# What a MarR-family surface asks of a two-helix minibinder

A tryptophan stands out on this target: it lies on a helix with a second tryptophan one residue short of two turns away, and greasy side chains crowd around both. The target is a MarR family protein from Actinomycetes, possibly one domain of it; the family is best known for DNA-binding transcriptional regulators. The binder is a 63-residue minibinder with two helices.

Everything here, structures and outcomes alike, is computed; nothing has been measured in an assay.

Target: MPDGDDLLDSSFVRDLVRLLQAFDREILGLYDALDPADDPVLAEAARGFRSHWAGPLVRLHRHGPLTVRALADHADVTHSAMSQTVTALRRAGLVEDAPASATRDGRTRAVALTARGARLAPYCAAEWRATERTWLELDAELSHPLSAVVAELRAAVARRPLAQRLRAHLEEPGEAPVTGR
Starting design: MELSEEEKKESFKDLYEFTKALAEKYFAQKIEKKGGEGAEEILKEKEDFLLILRYLFRPFIDS

Co-folded model of the target and the binder:
Amino acid sequence: MPDGDDLLDSSFVRDLVRLLQAFDREILGLYDALDPADDPVLAEAARGFRSHWAGPLVRLHRHGPLTVRALADHADVTHSAMSQTVTALRRAGLVEDAPASATRDGRTRAVALTARGARLAPYCAAEWRATERTWLELDAELSHPLSAVVAELRAAVARRPLAQRLRAHLEEPGEAPVTGR
Amino acid sequence: MELSEEEKKESFKDLYEFTKALAEKYFAQKIEKKGGEGAEEILKEKEDFLLILRYLFRPFIDS
């Protein structure tokens, strides 16, 4: 056993978290690598891009102006979280408030793409499709596809529940807890 | 093992849920170890990671 038994220092979960963060940085790298010489408007629009901006941009591109509530519902996040994202998008020049005439109430402000945001959103949509294909490609490339391994794990737990497996190990010699302390 | 498209989608959805649960435990333990002022930074890291995770798996969890 490692000295100190600190699961955080040698945790499989830490490694998984770091791997997925690295995947995100690779995707963001696509946006950072957009060459102003090839497309100056797109490259500038993508500056400082964050992965969670893609959903709102694609939704606005597809549906036109939407309220913060509608965007939050699509993303399955709180209104507060989406409001912060919209604020960041506005600061980046990618969205703007829609005119009051765009809503029947006149008090409920919709969010709309700017010209800059409208240039970026199709790239985000293409990147979404590429990401899906990449997951399926990686899955097929592995000797043991993740999709198959997860299905096997689900079947194994169904045959013998996790609690039963844990209980059996807790009953092993030397695992009994100290009583009377 | 040959899975249908729907079975693959369901497996990736399960993987998302499993990874989310593991990550929440990982960050909870990290917060406990740091304590105090460091906990706020770790909480922000957790929130950012959960957004990344949802984004990476969106083809399989977004209806």

The tryptophans are the target's W135 and W128. In the starting model, the binder's helix 2 covers them with F57, R58, P59 and F60, while F49 and L56 reach the target's L20. Helix 1 runs along another edge, where S11 meets the target's S147 and D14 pairs with R154. Each design below changes the incumbent, meaning the best design so far.

## Helix 2 over the greasy groove

The first design is Y55F, in the middle of helix 2. Consequence of Y55F: much stronger predicted binding, so it becomes the incumbent. Y55 packs on the target's I27, S51 and A54 and hydrogen-bonds to E127. F55 keeps the packing and gives up the hydrogen bond. My inference is that keeping a polar hydroxyl in this largely nonpolar spot costs more than the bond returns.

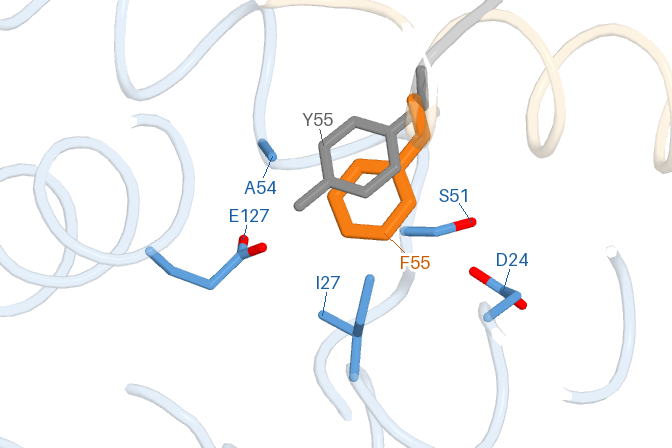
Y55F in close-up, with the old side chain in gray, the new one in orange and the target's D24, I27, S51, A54 and E127 in blue. Throughout, dashed lines are the polar contacts of just the one model drawn; only those that persist from model to model count as bonds in the text.

Next come F49E, at the start of helix 2, and R54F, one turn further along. The model suggests that F49E with R54F leaves affinity for the target far lower than before, and the incumbent stays. F49 packs on the target's V17, L20 and Q21; R54 packs on A75 and hydrogen-bonds to its backbone. With both replaced, the model no longer places either side chain reliably. A charged glutamate is probably a poor substitute for a ring against V17 and L20, though the pair can't be separated.

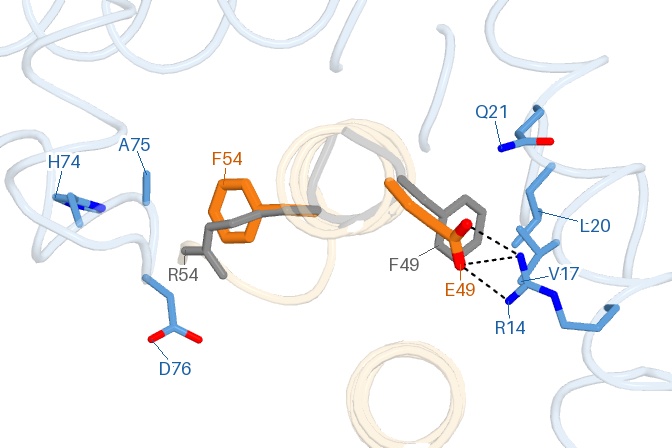
F49E and R54F in close-up, with the target's R14, V17, L20, Q21, H74, A75 and D76.

L53W is a single replacement between those two positions. The L53W variant's predicted affinity for the target decreases sharply, so the incumbent holds. L53 only grazes the target's L20, and W53 has no reliable placement at all. The likely reason is size: tryptophan is much bulkier than leucine, and this spot may not have the room.

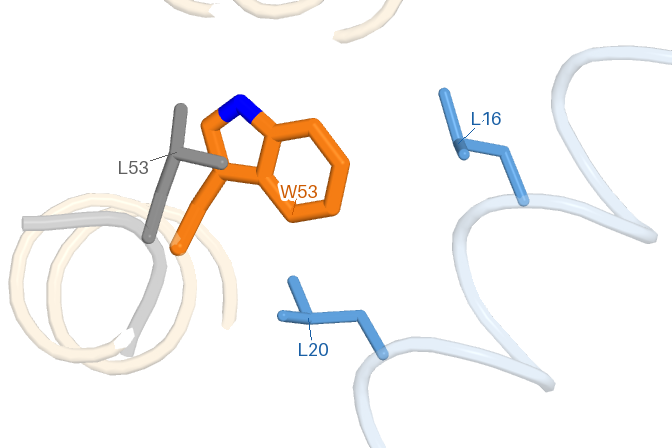
L53W in close-up, with the target's L16 and L20.

## From the H52 contact to the binder's tail

E24I and L51I arrive together, one on each helix. Consequence of E24I plus L51I: stronger predicted binding, a plain gain, and both are carried forward. E24 has no steady contact with the target, and neither does I24. L51 packs on the target's H52, and I51 does the same. The contacts don't explain the gain, and neither replacement can claim it alone.

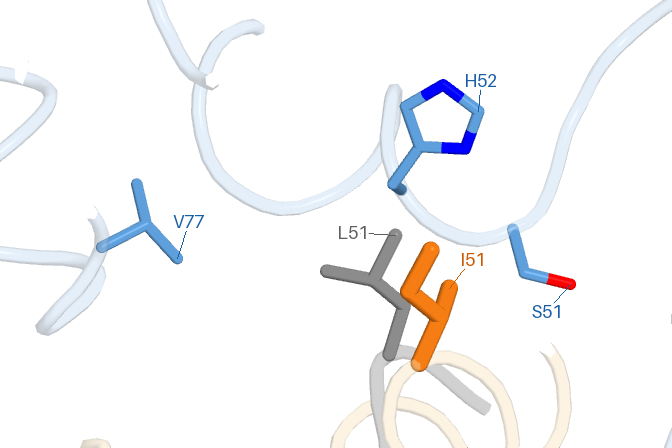
L51I in close-up, with the target's S51, H52 and V77.

F57W, R58I and D62E change the end of helix 2 and the tail after it. The model suggests that this trio leaves affinity for the target far lower than before; the incumbent stays. W57 still packs on the target's W135 and adds L20. I58 still packs on W128 but loses R58's salt bridge with E127 and the backbone hydrogen bond to W128. E62 leaves W128 for H74, where it packs and hydrogen-bonds. With gains and losses mixed like this, the contacts don't identify a culprit.

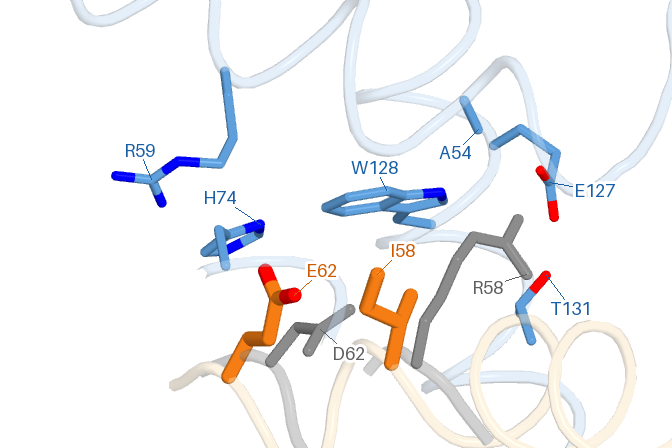
R58I and D62E in close-up, with the target's A54, R59, H74, E127, W128 and T131.

F60R and D62E make up the next design, again at the tail end. The F60R/D62E variant's predicted affinity for the target falls steeply, and the incumbent is unchanged. F60 packs on the target's E132 and W135, and D62 packs on W128; neither new side chain is placed with confidence. Arginine could in principle pair with E132, but it lacks the nonpolar ring that F60 offers W135, which may matter more. D62E clouds the verdict.

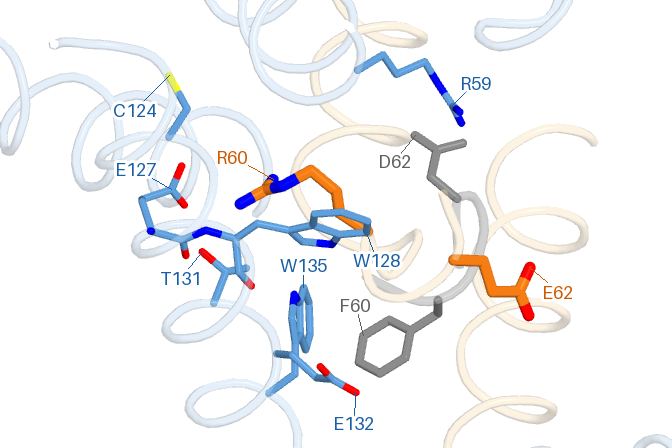
F60R and D62E laid onto the earlier design's pose, with the target's R59, C124, E127, W128, T131, E132 and W135.

## Helix 1 along the S147 edge

L3E, L15I and K33Y spread across the loop before helix 1 and the helix itself. Consequence of L3E, L15I and K33Y together: weaker predicted binding, so none is kept. L3's packing on the target's S147 becomes a hydrogen bond from E3. I15 keeps L15's contacts with L146 and V150. Y33 gives up K33's salt bridge with D9 and packs on D5. Elsewhere, K8 loses S147 and R54 loses A75. Swapping greasy L3 for a charged residue may contribute, but this design doesn't isolate it.

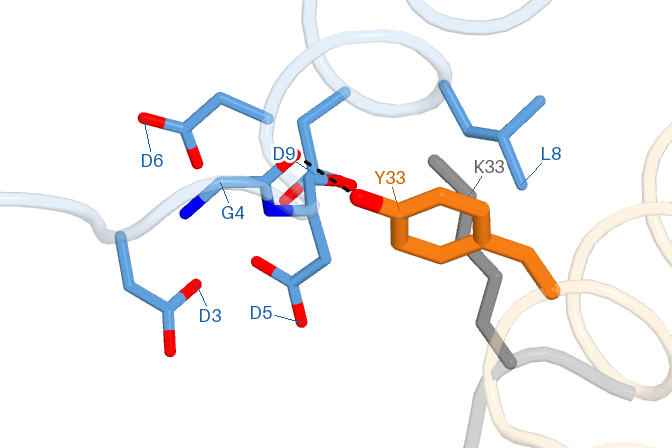
K33Y in close-up, with the target's D3, G4, D5, D6, L8 and D9.

S11W and D14L sit one turn apart on helix 1. The model suggests that S11W with D14L leaves affinity for the target far lower than before, and the incumbent remains. S11 hydrogen-bonds to the backbone of the target's S147 and packs on S147 and V150. W11 loses that bond while spreading onto A151 and R154. L14 packs on V150 but can't keep D14's salt bridge with R154. The extra nonpolar contact apparently doesn't repay the lost polar pairings.

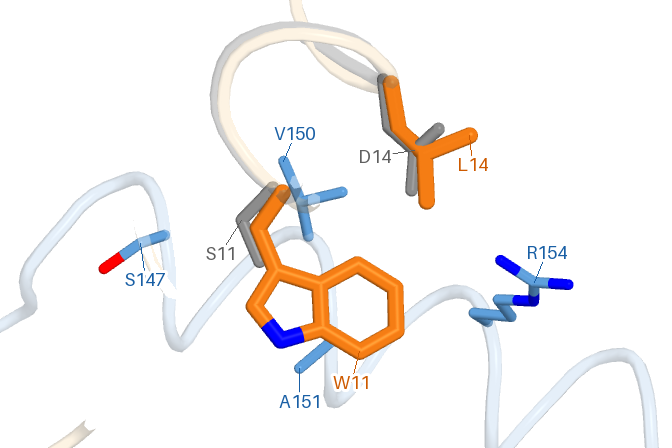
S11W and D14L in close-up, with the target's S147, V150, A151 and R154.

## Where the two helices meet the target's first helix

L22F, F49L and L53I touch both helices. The variant's predicted affinity for the target drops heavily, and the incumbent stays. L22 grazes the target's F12 and V13, whereas F22 finds no steady contact. L49 keeps V17 but loses L20 and Q21. I53 packs on L20 more firmly than L53 did. The smaller, non-aromatic L49 probably covers less of the groove, but three edits moved at once.

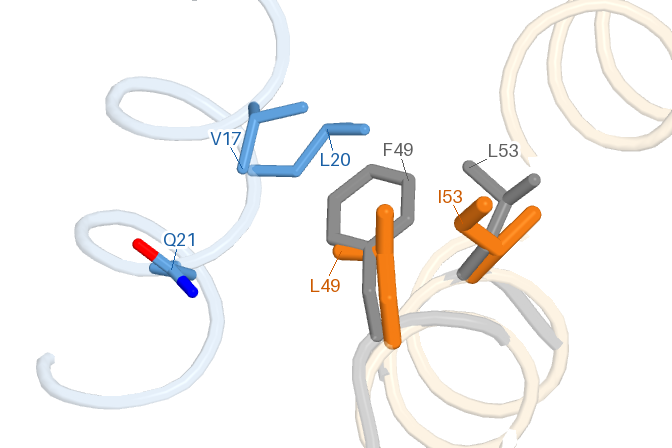
F49L and L53I in close-up, with the target's V17, L20 and Q21.

S11V returns to the S147 edge, this time alone. Consequence of S11V: much weaker predicted binding, so S11 stays in the incumbent. V11 still packs on the target's S147 and V150, but valine's side chain can't hydrogen-bond to the S147 backbone as serine's does. K8 also trades S147 for L136. Losing that polar contact is the simplest explanation, and it fits the S11W design too.

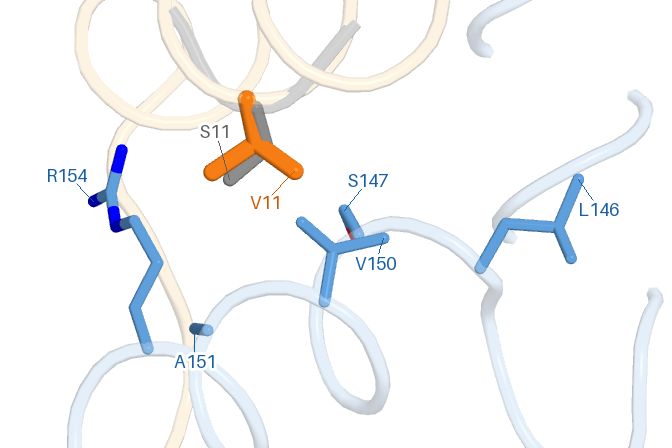
S11V in close-up, with the target's L146, S147, V150, A151 and R154.

## The two ends of helix 1

K33Y, seen earlier in company, is now tested by itself near the far end of helix 1. The model suggests that K33Y leaves affinity for the target about where it was, and the incumbent is retained. The salt bridge with the target's D9 goes, and Y33 packs on G4 instead. That salt bridge is apparently worth little, so the earlier loss with L3E and L15I probably owes more to those edits or to the combination.

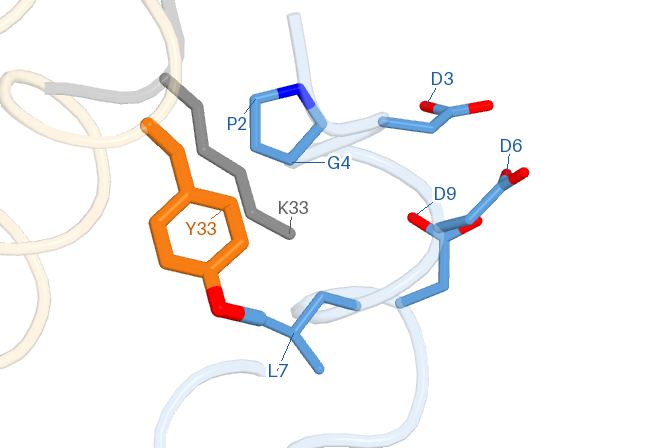
K33Y on its own in close-up, with the target's P2, D3, G4, D6, L7 and D9.

E5Y is at the opposite end, in the first turn of helix 1. The E5Y variant's predicted affinity for the target is essentially maintained, and the incumbent keeps E5. E5 only brushes the target's L136; Y5 packs on it properly and hydrogen-bonds to E132. Why these added contacts bring no predicted benefit isn't clear from the model.

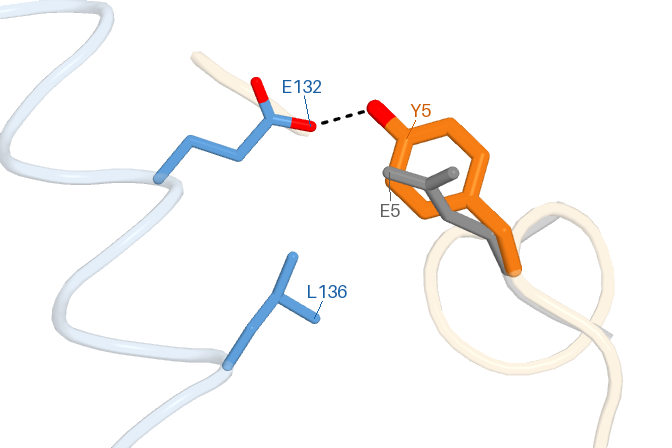
E5Y in close-up, with the target's E132 and L136.

## Position 58 and the W128 face

K25Y, R54F and R58Q come as a set. Consequence of the set: much weaker predicted binding, and the incumbent stands. Position 25 has no steady contact with the target before or after. F54 still packs on the target's A75 but loses R54's hydrogen bond to its backbone. Q58 still packs on W128 but loses the salt bridge with E127 and the backbone hydrogen bond to W128. Lost polar pairing is a reasonable suspect, though not one that can be pinned to a single position.

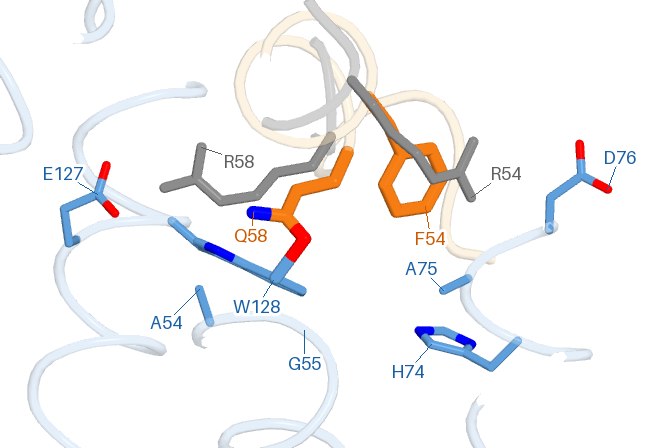
R54F and R58Q in close-up, with the target's A54, G55, H74, A75, D76, E127 and W128.

K33H, I52Q and R58F form another set. The model suggests that they leave affinity for the target far lower than before, and the incumbent survives. H33 loses the salt bridge with the target's D9 and only brushes D5 and L8. Q52 still packs on D24, as I52 did. F58 keeps both its packing on W128 and the backbone hydrogen bond there, but not the salt bridge with E127. The whole pose also shifts, so individual contacts can't account for the drop.

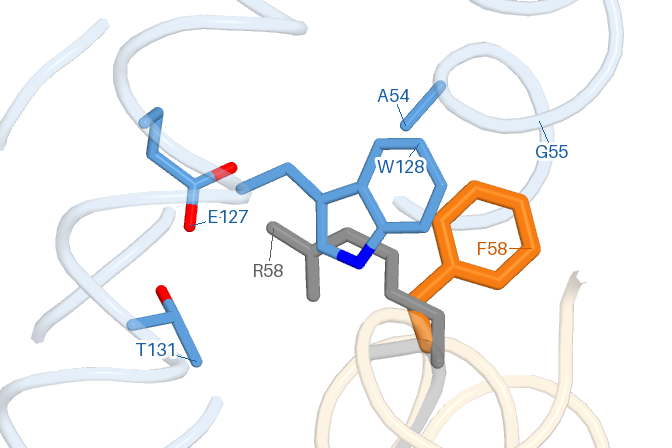
R58F in close-up, with the target's A54, G55, E127, W128 and T131.

F18L, K25V and R58I change two helix 1 positions and one on helix 2. The variant's predicted affinity for the target increases, a plain gain, and all three replacements join the incumbent. F18 packs on the target's L153, while L18 barely reaches it. Position 25 again has no steady contact. I58 packs on W128 without R58's salt bridge or backbone hydrogen bond, and F49 lets go of Q21. On contacts alone this looks like a loss, so the interface doesn't explain the gain.

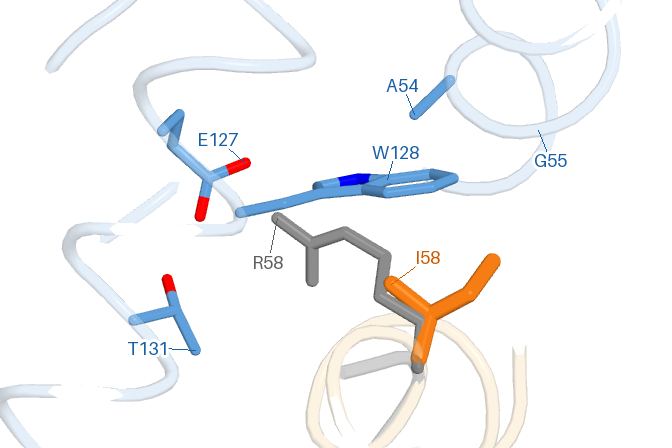
R58I in close-up, with the target's A54, G55, E127, W128 and T131.

## The assembled interface

That last design is the best overall. It carries F18L, E24I, K25V, L51I, Y55F and R58I, and its predicted binding is far stronger than the starting design's.

Final design: MELSEEEKKESFKDLYELTKALAIVYFAQKIEKKGGEGAEEILKEKEDFLIILRFLFIPFIDS

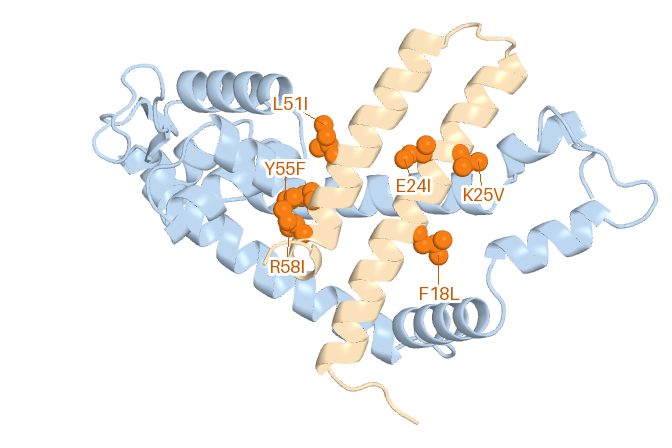
The whole final complex, with the target in pale blue, the binder in pale orange and the side chains that differ from the start as orange spheres.

## What this target wants from a binder

The predictions favor a nonpolar, mostly aromatic helix 2. F49 covers the target's V17 and L20, F55 fills the spot by I27, S51 and A54, and F57 and F60 pack on W135. The evidence is cleanest at 55, where removing a hydroxyl is the only change. Glutamate or leucine at 49 and arginine at 60 appear only in losing designs, but always with other edits. Position 53 is best kept no bulkier than leucine.

A few polar contacts seem worth protecting. S11 is the clearest: valine alone costs a lot, and tryptophan fails alongside D14L. Keeping D14 opposite the target's R154, and R54 at the backbone of H74 and A75, is prudent, though neither was tested alone.

Not every polar contact matters equally. K33 can become tyrosine with little predicted change, and E5Y gains contacts without gaining affinity. At 58, isoleucine sits in both a losing trio and the final design, so its value depends on its company or is simply unresolved. What to avoid, then, is charge in the greasy groove, bulk at 53, and trading S11's hydrogen bond for more packing.